# Nanobody variants against a Bacillota Rho guanine nucleotide exchange factor

The target was a Rho guanine nucleotide exchange factor from Bacillota, possibly a single domain of it, and the binder was a nanobody (VHH). Every structure and binding outcome here was computed, and none was measured.

Target sequence: MKRNVWLTVHGEQQYEGMSADSSDLRVRGTMEETRDGYLLRYEETDGDGKVTTATRLALAPDCIILTRTGEVTSEMVFAEGKEHTSFYAVPYGTLTVAVKAESVKWKLDEDGGMLALRYAITIGGQRGKCALRIRVRTEE

Starting design: EVQLVESGGGLVQPGRSLTLSCAASGFDVGSWVVGWYRQAPGKQRELVAAIVFGDTFYADSVKGRFTISRDNAKNSIYLQMNSLRPEDTALYYCAARIVFQTYYYWGQGTQVTVSS

Co-folded model of the target and the binder:
């Protein structure tokens, strides 16, 4: 059953030799229970209301797969201790991205919950550390 | 809070040059996707140039004429526009985002008008 949710998305990143950054996004999306866990979806829009990127998070007991499509196209697989290499695509080109998850945790039920991950990243030859935390709350 | 402030627009004759500047605050320009967009009257906003870490990207219509650069110490982004043409007339926006997010942060824009 697909449920409407609010997602509070908090991201942190620090690339070597650079300042730490964080971001926050509050957006509507959906949560759907799957055989192995949950599926989260949300969309981001530009200032004219046009959908620019759709994000999908597939949550399984020991793995999170983050897929983005649209103006940014990428797939990142987070399983603790494993490296996953893929591409980060934008309209004008692609960059190689590699992630290695250090921590992958989530706890959701029919009312929502939280997920948190920390990972090392290499993108376009630049190394960094990232964290993603998402709070999920049903709209009811 | 992320802020982007453009400057350097104006009225210029065809064949001349302009440099646009974008002062950024609230983030490190070296670790974000940064770029310039433009919008001519009645047209959709289009990307002109972008920097992603050490790589630069250009729209075909400006290759060889425009150069994007950044100065990490001044936290600023520049667009050097050479050999300007009337079709380059547009409102030019500085734009920035975290690598895995969409373009959320825009400047207010600076007008470039190329005419005799």
């Amino acid at each position: 059953m697909k449920r409407n949710v609010w997602l509070t998305v908090h991201g942190e990143q620090q690339y070597e030799g650079m300042s730490a950054d964080s971001s926050d996004l509050r957006v509507r999306g959906t949560m759907e229970e799957t055989r192995d866990g949950y599926l989260l979806r949300y969309e981001e829009t530009d200032g004219d209301g046009k959908v620019t990127t759709a994000t999908r998070l597939a949550l399984a007991p020991d793995c999170i797969i983050l897929t983005r499509t649209g103006e940014v196209t990428s797939e990142m697989v987070f399983a603790e201790g494993k490296e996953h290499t893929s591409f980060y695509a934008v309209p004008y080109g692609t960059l190689t991205v590699a992630v290695k998850a250090e921590s992958v945790k989530w706890k959701l039920d029919e009312d929502g919950g939280m997920l948190a991950l920390r990972y090392a990243i290499t993108i376009g030859g630049q190394r960094g550390k990232c964290a993603l935390r998402i709070r999920v709350r049903t709209e009811e | 809070e992320v802020q982007l402030v453009e400057s350097g627009g104006g009225l210029v004759q065809p064949g001349r040059s302009l440099t646009l500047s974008c002062a950024a605050s609230g983030f490190d320009v070296g670790s974000w996707v940064v770029g310039w967009y433009r919008q001519a009257p009645g047209k959709q906003r289009e990307l002109v140039a972008a920097i992603v870490f050490g790589d630069t990207f250009y729209a075909d219509s400006v290759k060889g004429r425009f150069t994007i650069s950044r100065d990490n110490a001044k936290n600023s982004i520049y667009l050097q526009m050479n050999s300007l043409r009337p079709e380059d007339t547009a409102l030019y926006y500085c734009a920035a985002r975290i690598v895995f997010q969409t373009y959320y942060y825009w400047g207010q824009g600076t007008q470039v008008t190329v005419s005799s």

Residues are numbered sequentially along each chain, not by an antibody scheme.

The starting design engaged the target with all three binding loops. In CDR1, Ser31 and Trp32 hydrogen-bonded to target Asp21. In CDR2, Phe53 lay against target Tyr15, Ile123 and Gln126, while Phe57 covered target Tyr92 and Gly93. CDR3 set Phe100 among the target's strand residues Met76, Tyr88, Ile121 and Ile123, with hydrogen bonds from binder Arg97 to target Tyr88 and from binder Thr102 to target Glu44.

Each variant was built from, and compared with, the best design so far, called the parent. All mutations were in the binder.

## 1. Positions 31 and 101

With tyrosine in place of Ser31 and glutamate in place of Gln101, the variant ranked far worse. Ser31 had touched target Met18 and hydrogen-bonded to Asp21, whereas Gln101 only grazed the target. No reliable pose emerged, so the effects of the added bulk and charge could not be separated.

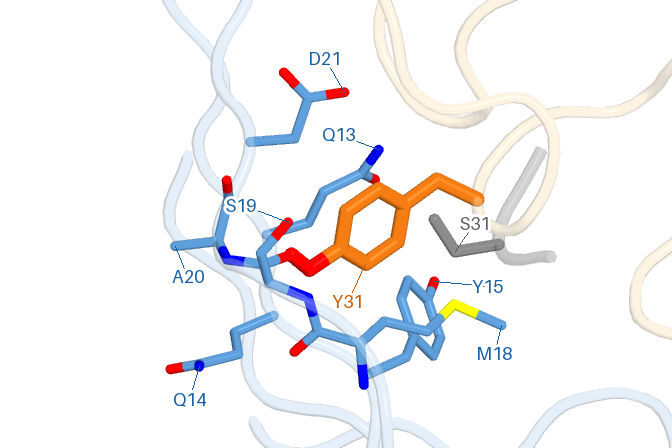
Tyrosine (orange) in place of Ser31 (gray), with target residues in blue, including Met18 and Asp21. These views use one predicted model apiece and draw its polar contacts as dashes; the discussion ignores those that don't recur across predictions.

## 2. Position 53

Glycine in place of Phe53 sharply decreased predicted affinity. The complex could not be modelled with confidence. Glycine has no side chain, so losing the ring's packing against target Tyr15, Ile123 and Gln126 was the likely cost.

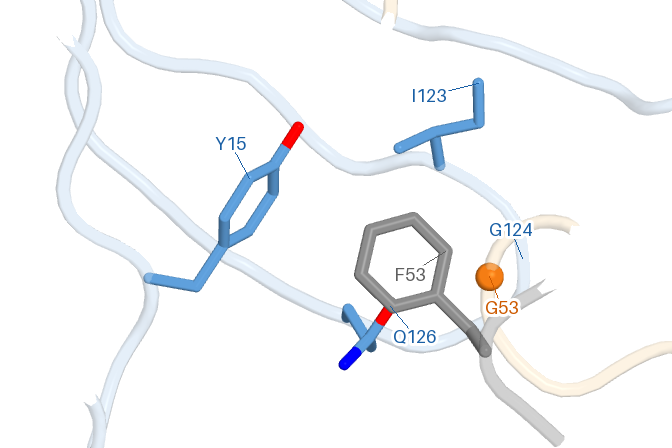
Glycine in place of Phe53, near target Tyr15, Ile123 and Gln126.

## 3. Position 57

Lysine in place of Phe57 ranked far worse and gave no dependable pose. A flexible, charged chain was probably a poor substitute for a flat ring against the target loop at Tyr92 and Gly93.

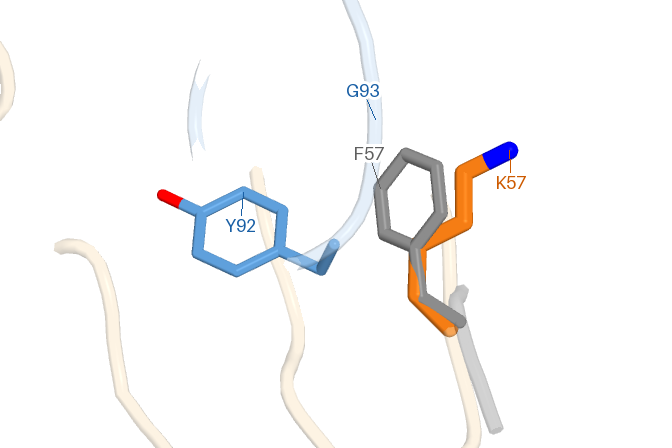
Lysine in place of Phe57, beside target Tyr92 and Gly93.

## 4. Positions 98 and 102

Proline in place of Ile98, together with tyrosine in place of Thr102, ranked worse. Ile98 had rested on target Ser23, which proline only brushed. Tyr102 kept contact with target Glu44 and exchanged Thr53 for Arg68, while binder Trp32 lost its packing on target Asp21. Proline may have constrained CDR3 unfavorably, but it was not tested alone.

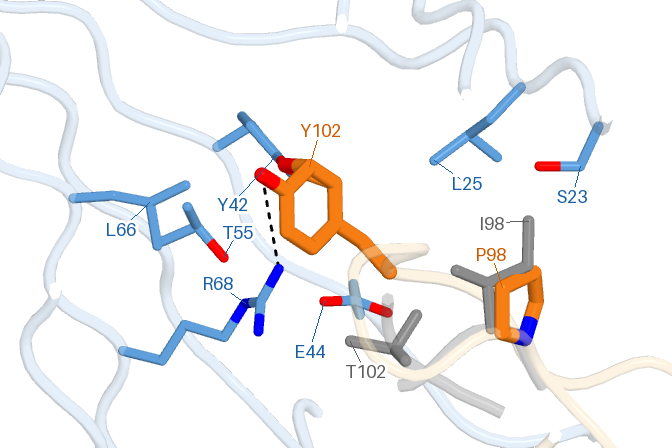
Tyrosine in place of Thr102 and proline in place of Ile98, with the old binder overlaid on the new pose near target Ser23, Glu44 and Arg68.

## 5. Position 57

With glutamate in place of Phe57, predicted affinity decreased steeply. The binder's placement became uncertain. Both charges had now fared badly here, suggesting that the trouble was losing the nonpolar ring against target Tyr92, whatever the sign of the charge.

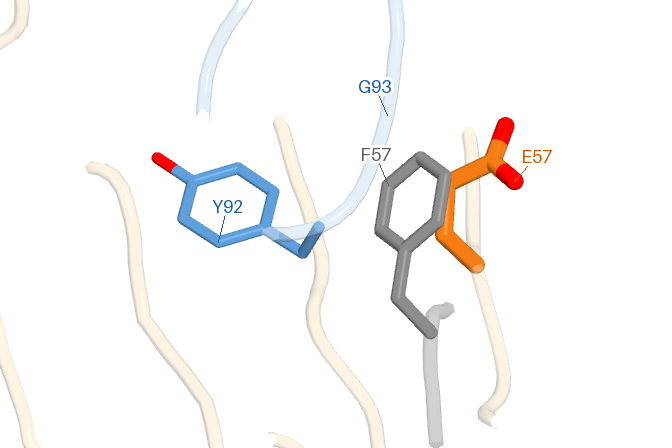
Glutamate in place of Phe57, beside target Tyr92 and Gly93.

## 6. Positions 27 and 97

This variant carried tyrosine in place of both Phe27 and Arg97, and it ranked far worse. Phe27 had scarcely reached target Asp21, while Arg97 had hydrogen-bonded to target Tyr88. That made position 97 the likelier cause, though two mutations and no trustworthy pose left the matter open.

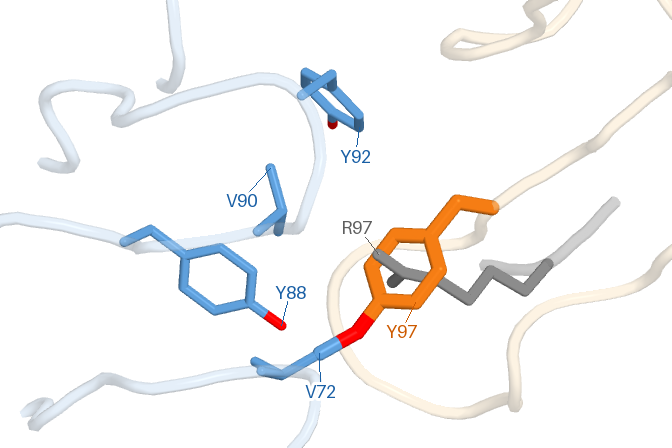
Tyrosine in place of Arg97, near target Val72, Tyr88, Val90 and Tyr92.

## 7. Positions 101 and 102

Serine in place of Gln101 and tyrosine in place of Thr102 left the ranking about the same, and the parent was kept. Position 101 remained marginal. Tyr102 bonded to target Glu44 through its backbone and added packing on target Arg68 and Val72, without net benefit. Its tolerance here pointed toward proline as the problem in variant 4.

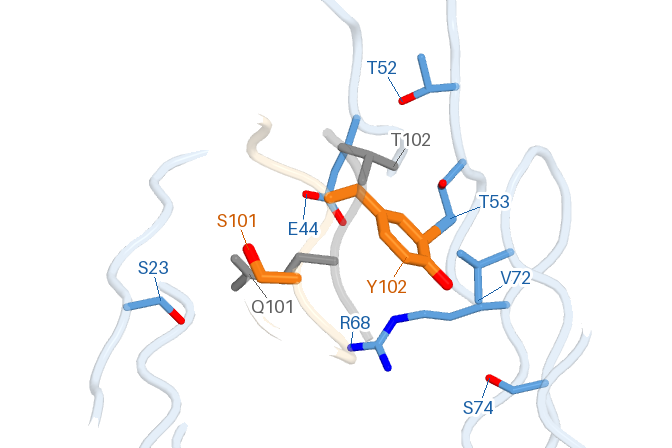
Tyrosine in place of Thr102 and serine in place of Gln101, near target Ser23, Glu44, Thr53 and Arg68.

## 8. Position 30

Arginine in place of Gly30 made little difference to predicted affinity and was not retained. Glycine had hardly touched target Met18; arginine lay against it and hydrogen-bonded to the backbone of target Gly17. Binder Asp28, however, lost its bond to the backbone of target Ser19, perhaps cancelling the gain.

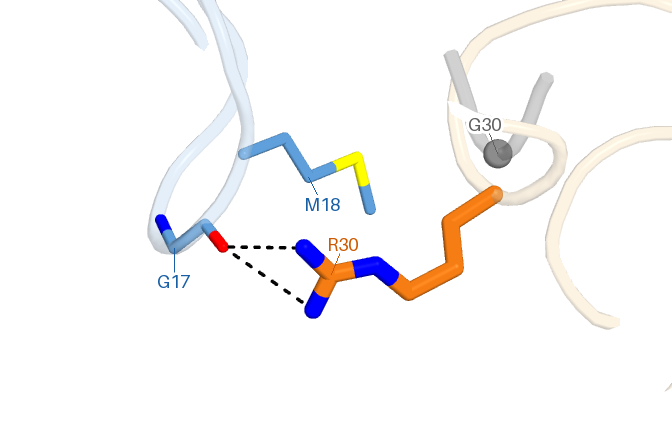
Arginine in place of Gly30, beside target Gly17 and Met18.

## 9. Position 53

Tryptophan in place of Phe53 ranked far worse, with no credible pose. The double ring may have been too large for the space beside target Tyr15, Ile123 and Gln126. Together with the glycine result, this suggested a site closely matched to phenylalanine.

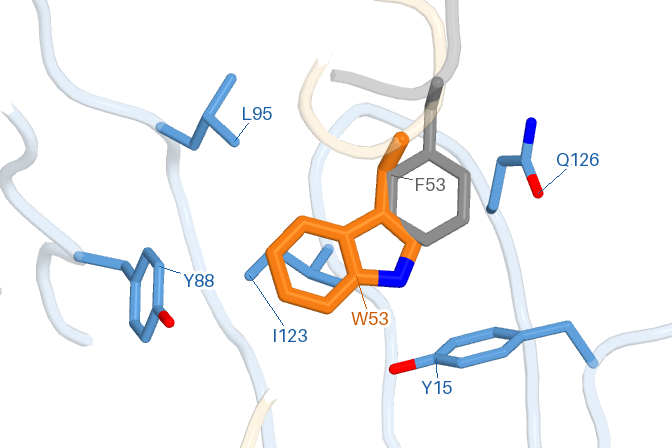
Tryptophan in place of Phe53, among target Tyr15, Leu95, Ile123 and Gln126.

## 10. Position 100

Tyrosine in place of Phe100 greatly decreased predicted affinity. No convincing complex was obtained. Phe100 had sat among target Met76, Tyr88, Ile121 and Ile123, a largely nonpolar patch where an added hydroxyl probably lacked room or a hydrogen-bond partner.

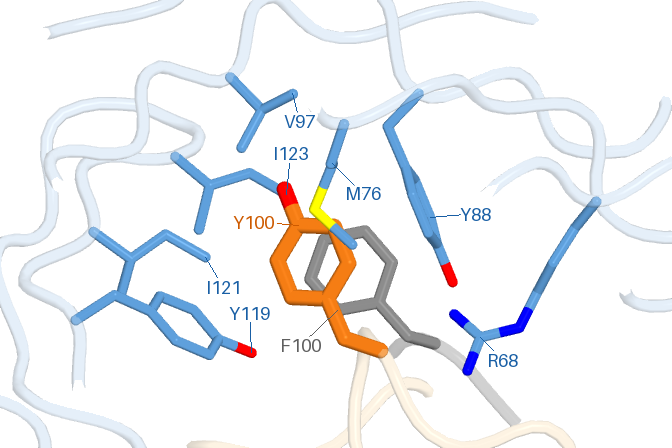
Tyrosine in place of Phe100, among target Met76, Tyr88, Ile121 and Ile123.

## 11. Position 55

Histidine in place of Asp55 ranked better, and this variant became the parent. Like aspartate, histidine touched target Leu95, but it also rested on target Gly124 and hydrogen-bonded to its backbone. A ring with polar nitrogens plausibly suited this mix of nonpolar side chain and exposed backbone better than a carboxylate did.

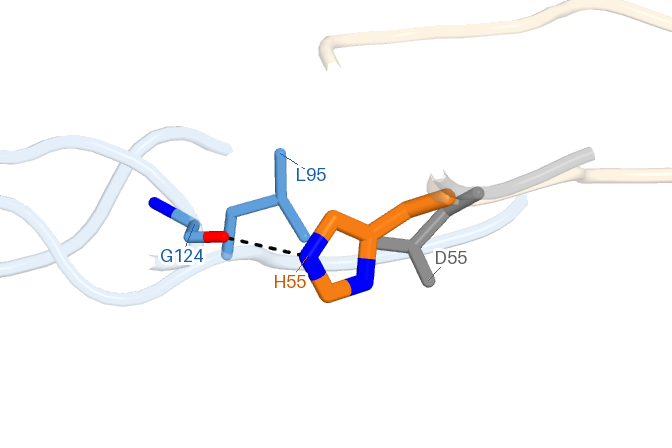
Histidine in place of Asp55, beside target Leu95 and Gly124.

## 12. Positions 98 and 100

With leucine in place of both Ile98 and Phe100, predicted affinity increased, and both mutations were carried forward. Ile98 had made only glancing contacts in this parent, whereas Leu98 packed against target Asp21. Leu100 kept the backbone hydrogen bond to target Arg68 and the contact with Ile121, but its other packing shifted to target Gln13 and Cys130.

Elsewhere, binder Tyr37 gained a hydrogen bond to target Glu71, and binder Gln101 settled against target Ser23. CDR3 may have seated more comfortably, although neither leucine could be credited alone.

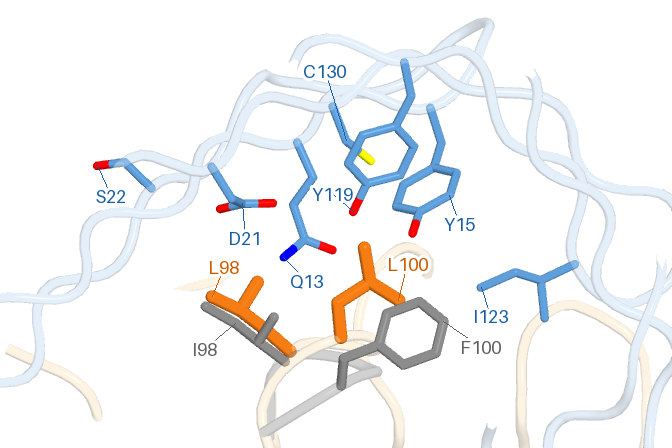
Leucine in place of Phe100 and Ile98, near target Gln13, Asp21, Ile123 and Cys130.

## 13. Positions 28 and 102

Threonine in place of Asp28 and histidine in place of Thr102 ranked level with the parent, which stayed. Either residue at 28 merely skimmed target Ser19. His102 kept threonine's packing and hydrogen-bonded to target Glu44, Thr52 and Arg68, but the extra bonds brought no evident advantage.

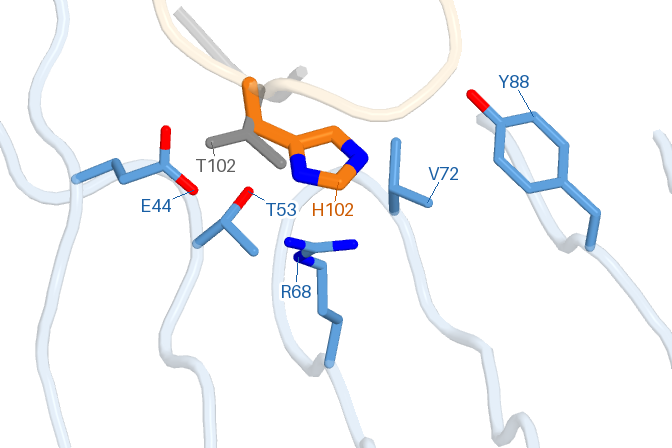
Histidine in place of Thr102, near target Glu44, Thr53, Arg68 and Val72.

## 14. Position 97

The variant with tryptophan in place of Arg97 ranked far worse. A hydrogen bond to target Tyr88 persisted, and contacts elsewhere were both gained and lost, so the contacts did not explain the size of the drop. Arginine's charge or slender shape may have mattered, which would also fit variant 6.

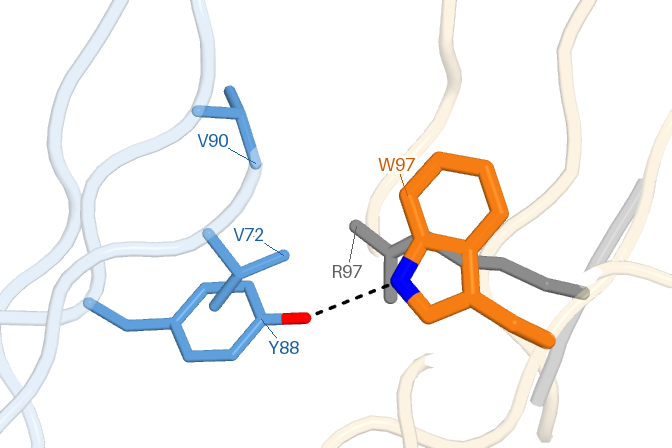
Tryptophan in place of Arg97, near target Val72, Tyr88 and Val90.

## 15. Position 101

Histidine in place of Gln101 left predicted affinity essentially unchanged and was not adopted. It preserved the hydrogen bond to target Ser23 but not the packing there, and binder Leu100 lost its packing on target Gln13. Those two contacts apparently contributed little.

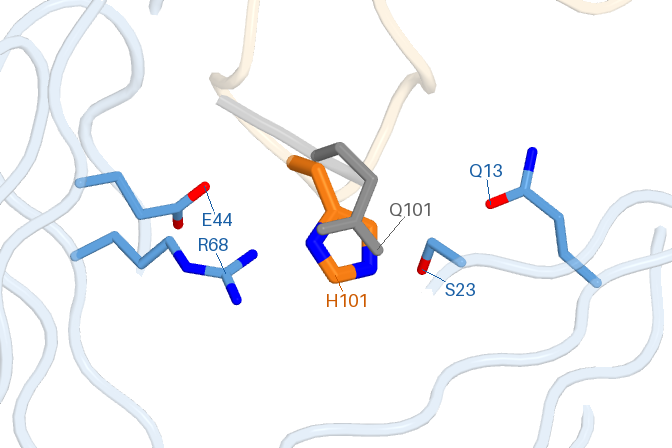
Histidine in place of Gln101, near target Gln13, Ser23, Glu44 and Arg68.

## 16. Position 33

Phenylalanine in place of Val33 increased predicted affinity, giving a new parent. Valine had barely reached target Tyr88, whereas the larger ring lay on target Val90, probably filling spare nonpolar space.

The wider interface also adjusted. Binder Ser31, Gln44 and Leu98 gained contacts with target Gln13, Lys50 and Glu12, respectively, while binder Val52, Val99 and Leu100 lost some packing.

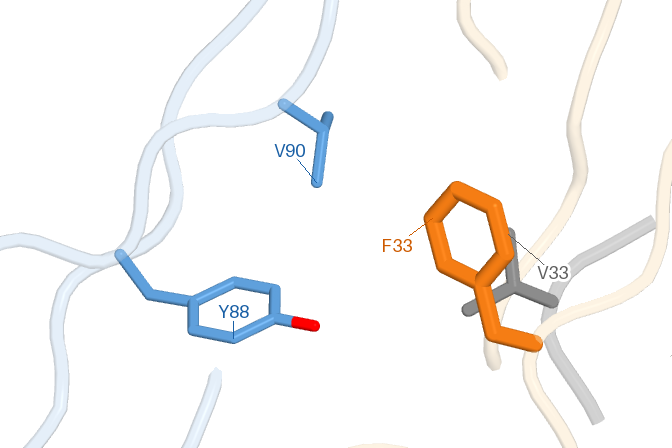
Phenylalanine in place of Val33, beside target Tyr88 and Val90.

## 17. Positions 33 and 57

With valine in place of both Phe33 and Phe57, the design ranked far worse. Position 33 lost its packing on target Val90. Phe57 had spanned target Val90, Tyr92, Gly93 and Leu95, of which valine kept only Tyr92. Undoing the previous gain presumably explained part of the drop, and the shrunken contact at 57 may have added to it.

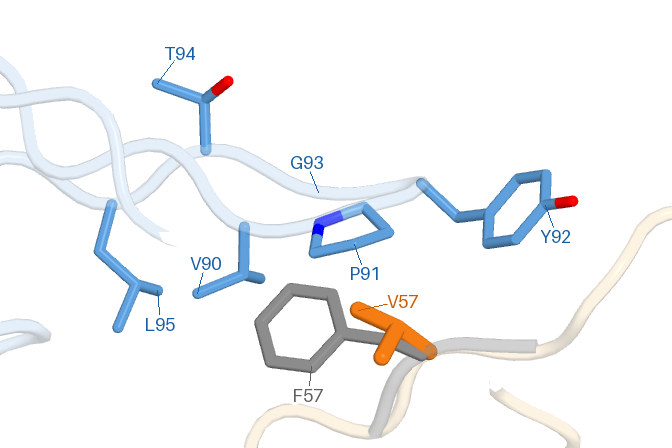
Valine in place of Phe57, beside target Val90, Tyr92, Gly93 and Leu95.

## 18. Position 103

Arginine in place of Tyr103 ranked about the same, so tyrosine stayed. Both side chains lay against target Leu25. A backbone hydrogen bond to target Glu44 gave way to a bond with the backbone of target Asp24, seemingly an even trade.

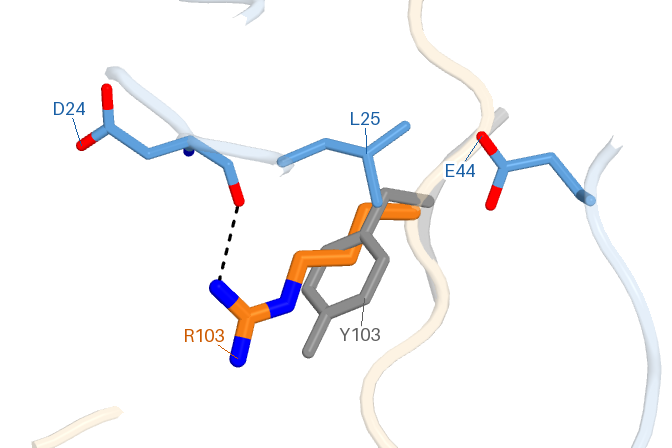
Arginine in place of Tyr103, near target Asp24, Leu25 and Glu44.

## The best design

Variant 16 was the best overall and ranked far better than the start, with a confidently predicted interface. It carried phenylalanine in place of Val33, histidine in place of Asp55, and leucine in place of both Ile98 and Phe100.

Final sequence: EVQLVESGGGLVQPGRSLTLSCAASGFDVGSWFVGWYRQAPGKQRELVAAIVFGHTFYADSVKGRFTISRDNAKNSIYLQMNSLRPEDTALYYCAARLVLQTYYYWGQGTQVTVSS

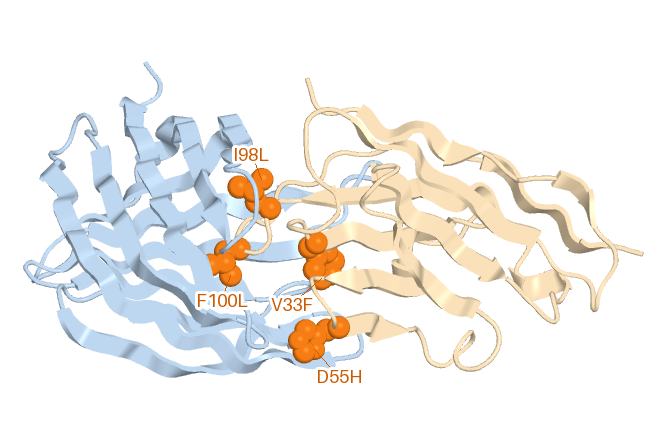
The whole final complex, with the target pale blue, the binder pale orange and the side chains that differ from the start as orange spheres.

## What this target wants from a binder

The predictions favored closely fitted nonpolar side chains at the heart of the interface. Phenylalanine was preferred at binder position 33 against target Val90, at 53 against target Tyr15, and at 57 across the target's Tyr92 loop. Leucines at 98 and 100 were favored as a pair, with Leu100 ending among target Met76, Tyr88, Tyr119 and Ile121. The favored polar residues were histidine at 55, reaching the backbone of target Gly124, and arginine at 97, bonding to target Tyr88.

Binder positions 28, 30, 101, 102 and 103 each tolerated a substitution, but extra contacts among them did not increase predicted affinity. The predictions argued against charge at 57, removing or enlarging the ring at 53, tyrosine at 100 and tryptophan at 97. Valine at 57, proline at 98, tyrosine at 27, 31 or 97, and glutamate at 101 were disfavored only in double mutants, so the case against each was less certain.